A proline in a loop of the target, a CENP-V/GFA domain-containing protein, lay beneath two helices of an 88-residue minibinder. All structures and effects on binding described here came from computational prediction, not laboratory measurement.

Target sequence: MADNNFEKHVFKKDRYSKARGGNSCFLNIFCSSCKSHVALYQKDGPGALIRMYLDRIFAPSNLADLQYKGGSKKNLPNLQCKNCHALIGNPMVYELENRLAFRLVPGAFIKKNSDGMYPPLKS

Starting binder sequence: GSSAEERYQERLYNRIFDRFLVSLYLAKSEEEPRRYFRETLAILRANGLEEYIEEFEQFFEAYMRPYRRGADVHADIDEATVRELLAQ

Co-folded model of the target and the binder:
């Protein structure tokens, strides 16, 4: 019965995903301190997760909607865990692609593969 | 002043920051990050980037919090990621 509240997201396919080879994956991002879920994120390429581009955050809606807040990092809050308030990242502009992103604090988050479902399944 | 000047300052800050970030990923102990932080802070001041110092300090404080709690700070990094950070 809880399954009727779940949403399954599909990859965005655009110039950013193509530039990175077209092999995107979904990640669930968790706070390292309290293990609370932070975001459902689409990563478009291999390698470490060093930035979270705003246009690649799918959930929760308050984070996913930040991409529509006027295009300036000055209008963005820090990325913080909603449960323990630990800083996960701060706003930046990725200038090579002119995209808003969060620059992530190393060690402040955990990433796990996801099938695109939100809310995440209990583990 | 202008939006072009603000973008130049932010670009310079991002370059300085990304070099600092590589140093954090490669650090083998908590003493190295503290040294890198002090050195980077001096570079920010020398380049007139004082308006970025508060956010830089907050980032570093968040990075160091696990060490102060006795936790192991572990962050996976690879050669491709280092090249990406330094490509700016």

That proline, target Pro106, met binder Leu21 and Tyr25 from helix 1 and Phe59 and Tyr63 from helix 3. Nearby, target Arg103 engaged binder Asn14, Phe17, Asp18 and Phe59, while helix 4 reached target Ala48, Ile50 and Arg51. Each design made one binder swap in the baseline, the best design up to that point.

## Design 1: Asp76 to Asn

With Asp76 swapped to Asn, predicted binding stayed level. This loop residue had grazed target Ala48, and the neutral amide only brushed target Pro106 and Gly107, suggesting little dependence on the aspartate's charge. The swap was not kept.

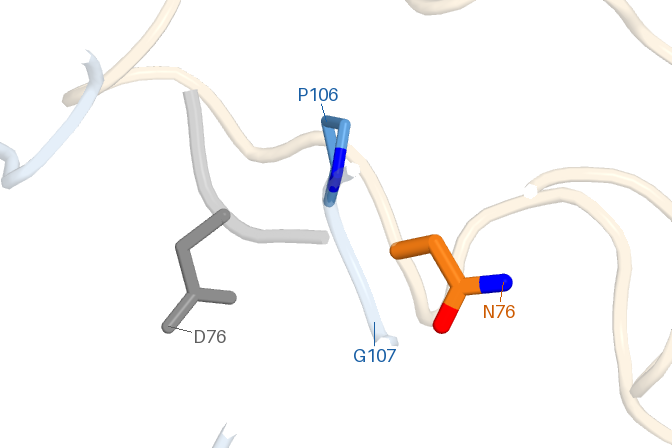
Asp76 to Asn, with the old binder overlaid on the new pose, the old side chain gray, the new orange, and target Pro106 and Gly107 blue. The close-ups each come from a single predicted structure, whose polar contacts are dashed; the text counts only contacts that most of the models share.

## Design 2: Arg11 to Glu

The modelled grip of the Arg11 to Glu variant neither tightened nor loosened. Both helix 1 side chains rested against target Glu95, so charge pairing apparently mattered little there. Arg11 stayed.

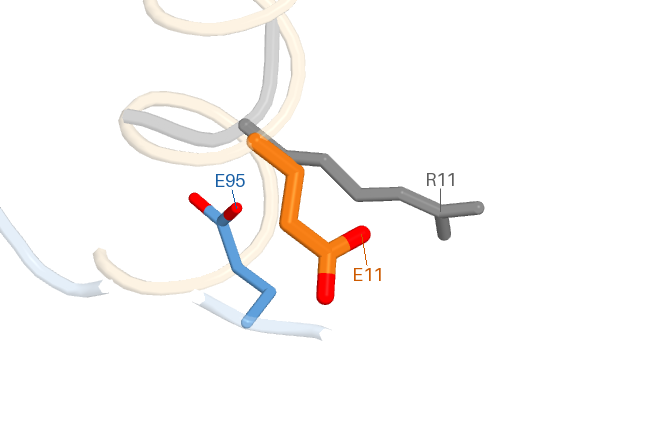
Arg11 to Glu, with target Glu95.

## Design 3: Glu10 to Met

Glu10 to Met was predicted to be affinity-neutral. This helix 1 position gave up packing and a salt bridge with target Lys73 for nonpolar contact with target Val93, perhaps an even trade. The baseline was unchanged.

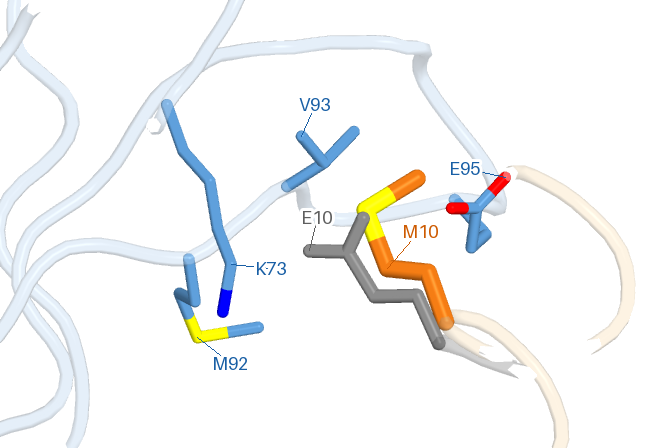
Glu10 to Met, with target Lys73, Met92, Val93 and Glu95.

## Design 4: Leu21 to Val

The Leu21 to Val variant was predicted to bind about as well. Leucine in helix 1 had pressed against target Pro106, whereas the shorter valine hardly reached it or target Arg103. New contact between binder Glu55 and target Asn90 may have compensated. Leu21 remained.

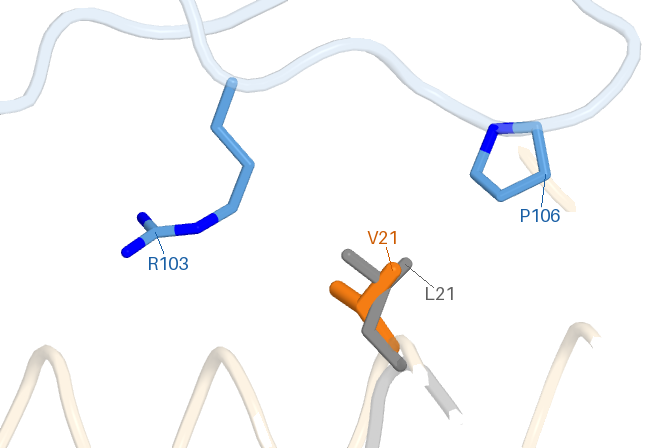
Leu21 to Val, with target Arg103 and Pro106.

## Design 5: Phe17 to Met

After Phe17 to Met, computed binding improved. Both helix 1 residues lay against target Arg103, so the contacts did not explain the gain, although flexible methionine may fit along arginine better than a rigid ring. Met17 entered the baseline.

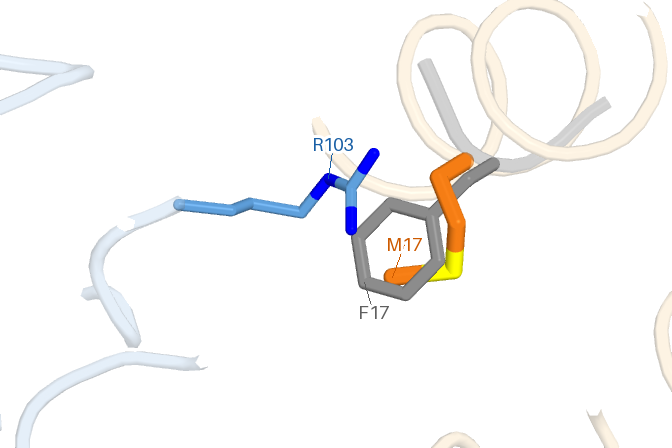
Phe17 to Met, with target Arg103.

## Design 6: Tyr63 to Asp

Tyr63 to Asp gave a weaker predicted hit than the baseline. This helix 3 position shifted its contact from target Pro106 to Val105, while binder Leu24 settled against the proline. A carboxylate probably suited that nonpolar surface less than an aromatic ring. Tyr63 was retained.

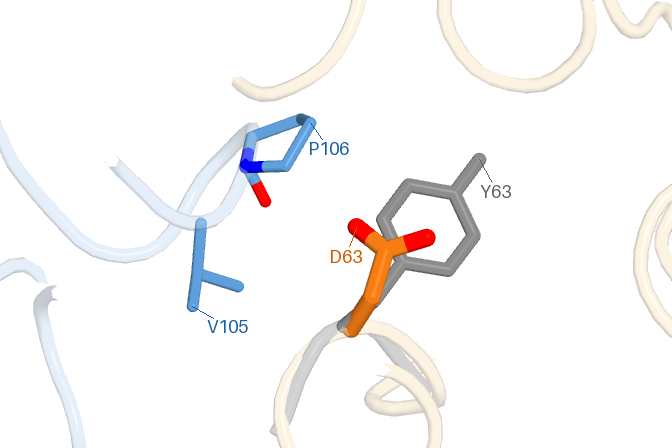
Tyr63 to Asp, with target Val105 and Pro106.

## Design 7: Ile77 to Met

Given Ile77 to Met, modelled binding stayed level. From the binder loop, methionine made fuller contact with target Ala48, which isoleucine had only skimmed. Helix 4 gained some packing, but binder Thr81 left target Ile50 and binder Glu84 lost its salt bridge to target Arg51, possibly cancelling the benefit. Ile77 stayed.

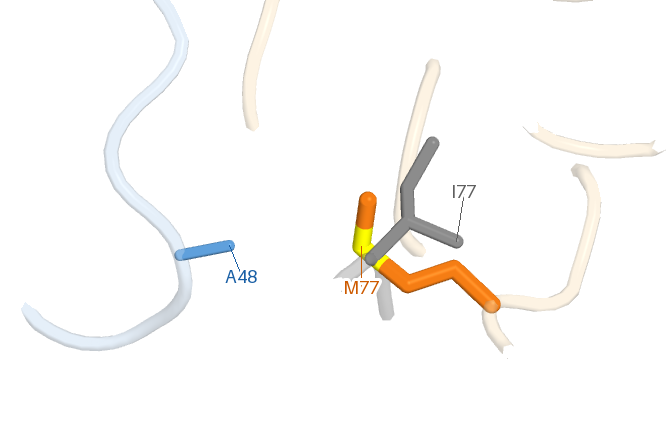
Ile77 to Met, with target Ala48.

## Design 8: Leu24 to Ser

Leu24 to Ser loosened the predicted grip. Leucine had lightly touched target Pro106, but serine made no lasting contact, and binder Tyr25 parted from target Ile50. The larger nonpolar residue may have helped position this stretch of helix 1, and it was retained.

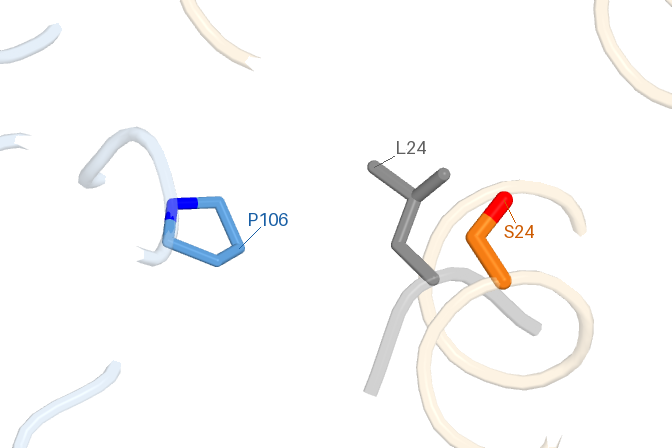
Leu24 to Ser, with target Pro106.

## Design 9: Asp76 to Glu

Asp76 to Glu was computed to enhance affinity. Aspartate had grazed target Ala48 and Lys111, and glutamate grazed only Ala48. However, binder Leu24 closed onto target Pro106 and binder Asp78 onto target Gly47, suggesting that the longer loop residue helped indirectly. Glu76 joined Met17 in the baseline.

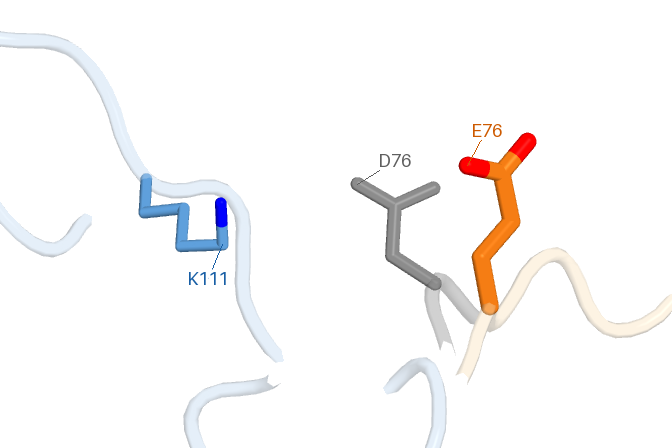
Asp76 to Glu, with target Lys111.

## Design 10: Phe59 to Trp

The Phe59 to Trp variant was predicted to bind far worse. From helix 3, phenylalanine had covered target Arg103 through Pro106. Tryptophan kept most of that packing and hydrogen-bonded to the Arg103 backbone, but binder Leu21 lost target Arg103, and binder Leu24 and Ala75 lost target Pro106. The larger ring probably crowded its neighbours, and Phe59 stayed.

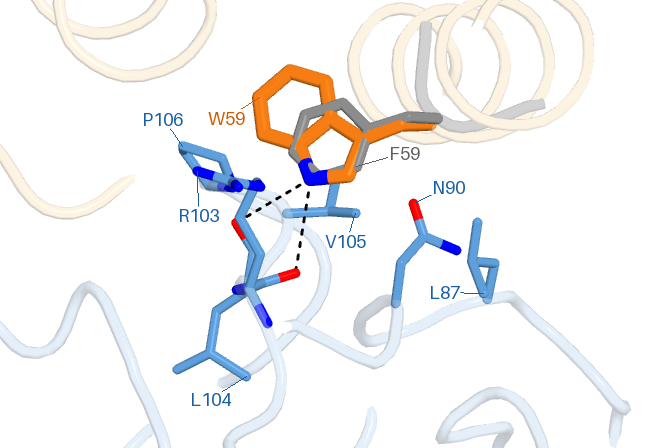
Phe59 to Trp, with target Leu87, Asn90 and Arg103 through Pro106.

## Design 11: Val73 to Glu

Modelled binding deteriorated after Val73 to Glu. Valine had brushed target Pro106 and Gly107, whereas glutamate found no stable partner. Binder Ile77 and Asp78 also lost their hold on the target's Gly47–Ala48 segment, suggesting a displaced binder loop. The swap was discarded.

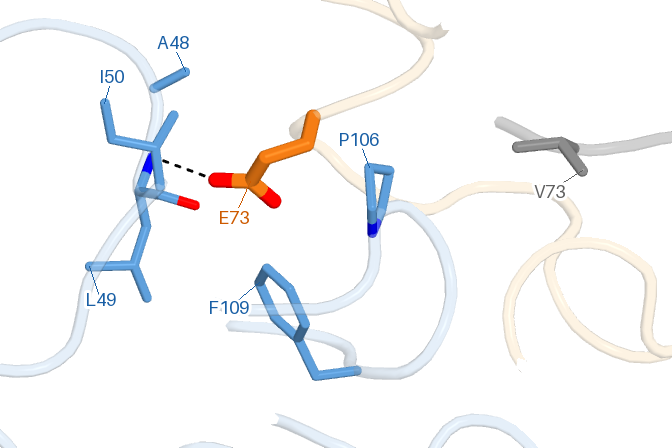
Val73 to Glu, with the old binder overlaid on the new pose near target Ala48, Leu49, Ile50, Pro106 and Phe109.

## Design 12: Leu24 to Pro

Leu24 to Pro produced a far weaker predicted hit than the baseline. Leucine's contact with target Pro106 vanished, binder Tyr25 left target Ile50 and Pro106, and binder Leu21 left target Arg103. Proline lacks a backbone NH and likely distorted helix 1, outweighing contacts gained elsewhere. Leu24 remained.

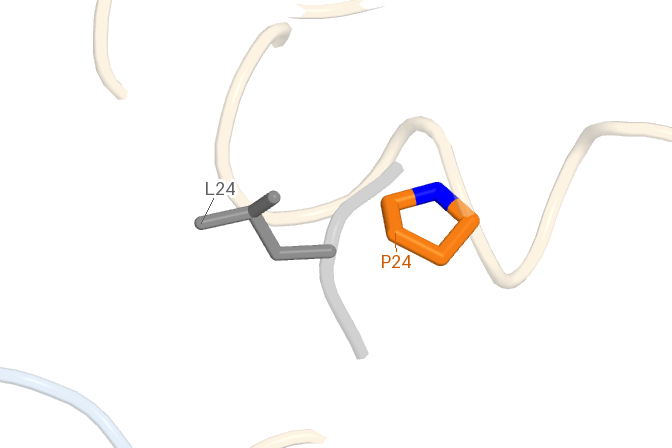
Leu24 to Pro, with the old binder overlaid on the new pose and no target residue near enough to draw.

## Design 13: Glu55 to Tyr

With Glu55 swapped to Tyr, computed binding held level. This helix 3 position kept target Asn90, added target Pro91 and lost its salt bridge to target Arg103. The ring's packing and new hydrogen bonds elsewhere may have balanced that loss. Glu55 was kept.

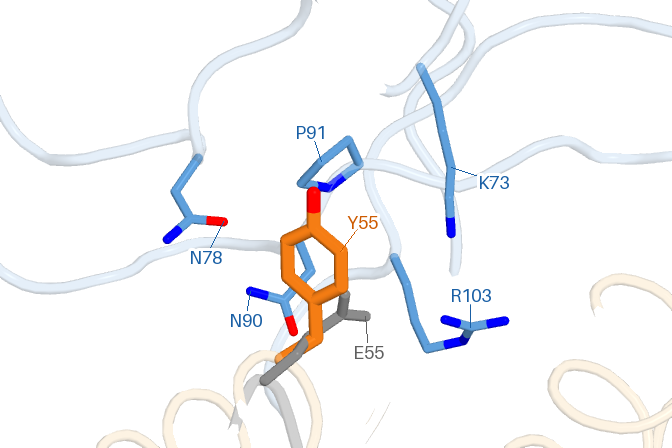
Glu55 to Tyr, with target Lys73, Asn78, Asn90, Pro91 and Arg103.

## Design 14: Val73 to Lys

The modelled grip of the Val73 to Lys variant loosened. Lysine replaced valine's glancing contacts with a hydrogen bond to the backbone of target Pro106, so the contacts offered no clear cause. Since both charges fared worse, this loop position may prefer a nonpolar residue. Val73 stayed.

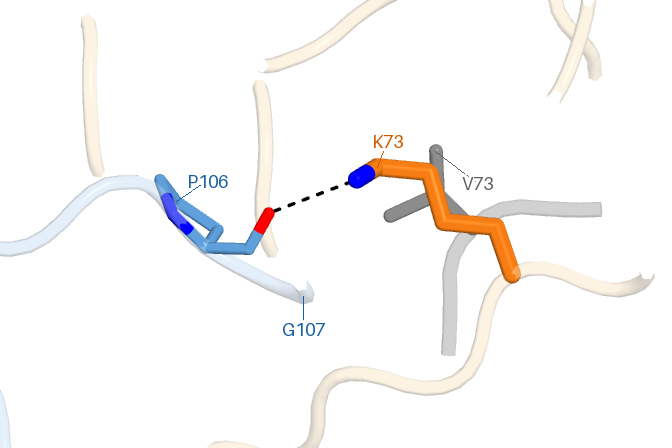
Val73 to Lys, with target Pro106 and Gly107.

## Design 15: Leu85 to Asp

Leu85 to Asp was predicted to reduce affinity. In helix 4, aspartate kept leucine's contact with target Ile50, reached target Gly47 and Ala48, and hydrogen-bonded to the Ala48 backbone. Meanwhile, binder Asp78 lost those two partners and binder Ala75 left target Pro106. The new acid may have competed with Asp78, and it was not kept.

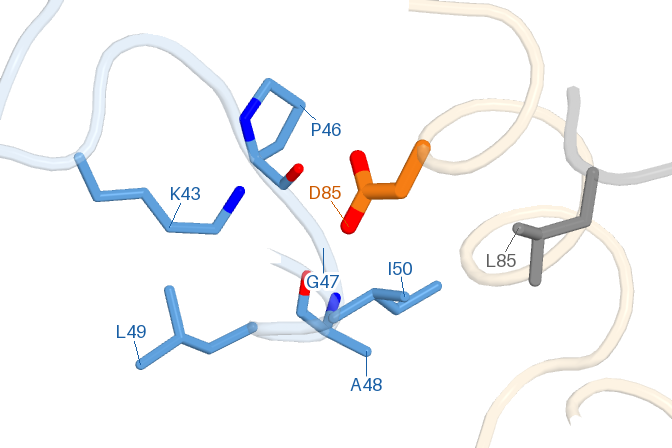
Leu85 to Asp, with the old binder overlaid on the new pose near target Lys43 and Pro46 through Ile50.

## Design 16: Asp78 to Tyr

The Asp78 to Tyr variant was predicted to bind far worse. This loop aspartate had nestled against target Gly47 and hydrogen-bonded to the target Ala48 backbone. Tyrosine made no persistent contact, and binder Thr81 lost its Ala48 hydrogen bond and its contact with target Ile50. The ring was probably too bulky for this polar anchor. Asp78 remained.

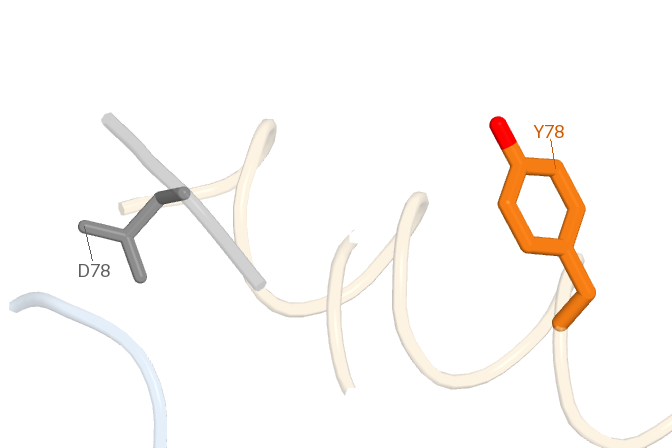
Asp78 to Tyr, with the old binder overlaid on the new pose and no target residue within drawing range.

## Design 17: Tyr63 to Leu

After Tyr63 to Leu, computed binding deteriorated sharply. Leucine still met target Pro106, but binder Leu24 and Ala75 no longer did, and binder Glu55 lost its salt bridge to target Arg103. Together with the aspartate result, this suggested that tyrosine's shape mattered beyond hydrophobicity. The baseline stood.

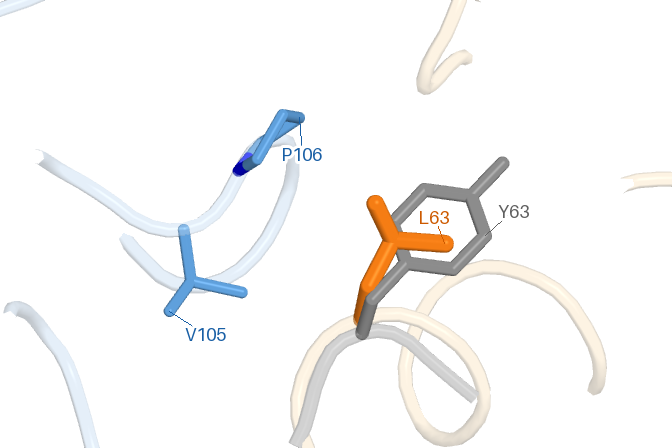
Tyr63 to Leu, with target Val105 and Pro106.

## The resulting binder

The best design carried Phe17 to Met and Asp76 to Glu. It was predicted to bind far better than the start, with a confidently modelled interface.

Final binder sequence: GSSAEERYQERLYNRIMDRFLVSLYLAKSEEEPRRYFRETLAILRANGLEEYIEEFEQFFEAYMRPYRRGADVHAEIDEATVRELLAQ

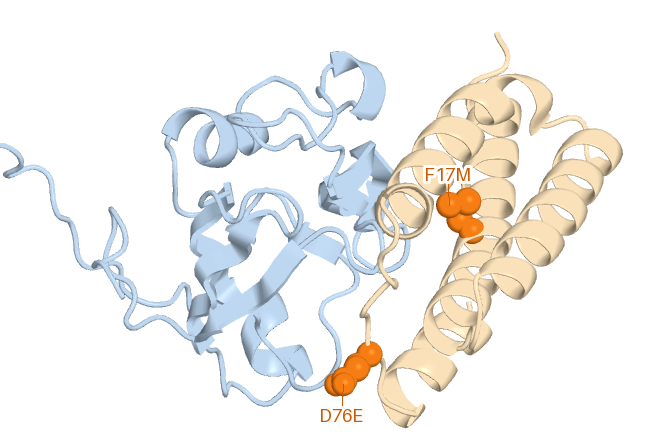
The final complex, with the target pale blue, the binder pale orange, and binder Met17 and Glu76 as orange spheres.

The predictions favored surrounding target Pro106 with aromatic binder residues Phe59 and Tyr63, supported by nonpolar Leu24. At the target's Gly47–Ile50 loop, they favored a small hydrogen-bond acceptor, Asp78, and a nonpolar Leu85 on the binder. Methionine was preferred at binder position 17, against target Arg103, and glutamate at 76, while binder positions 10, 11, 21, 55 and 77 tolerated the one alternative tried at each. The binder swaps to avoid, according to the predictions, were tryptophan at 59, aspartate or leucine at 63, serine or proline at 24, tyrosine at 78, either charge at 73 and aspartate at 85.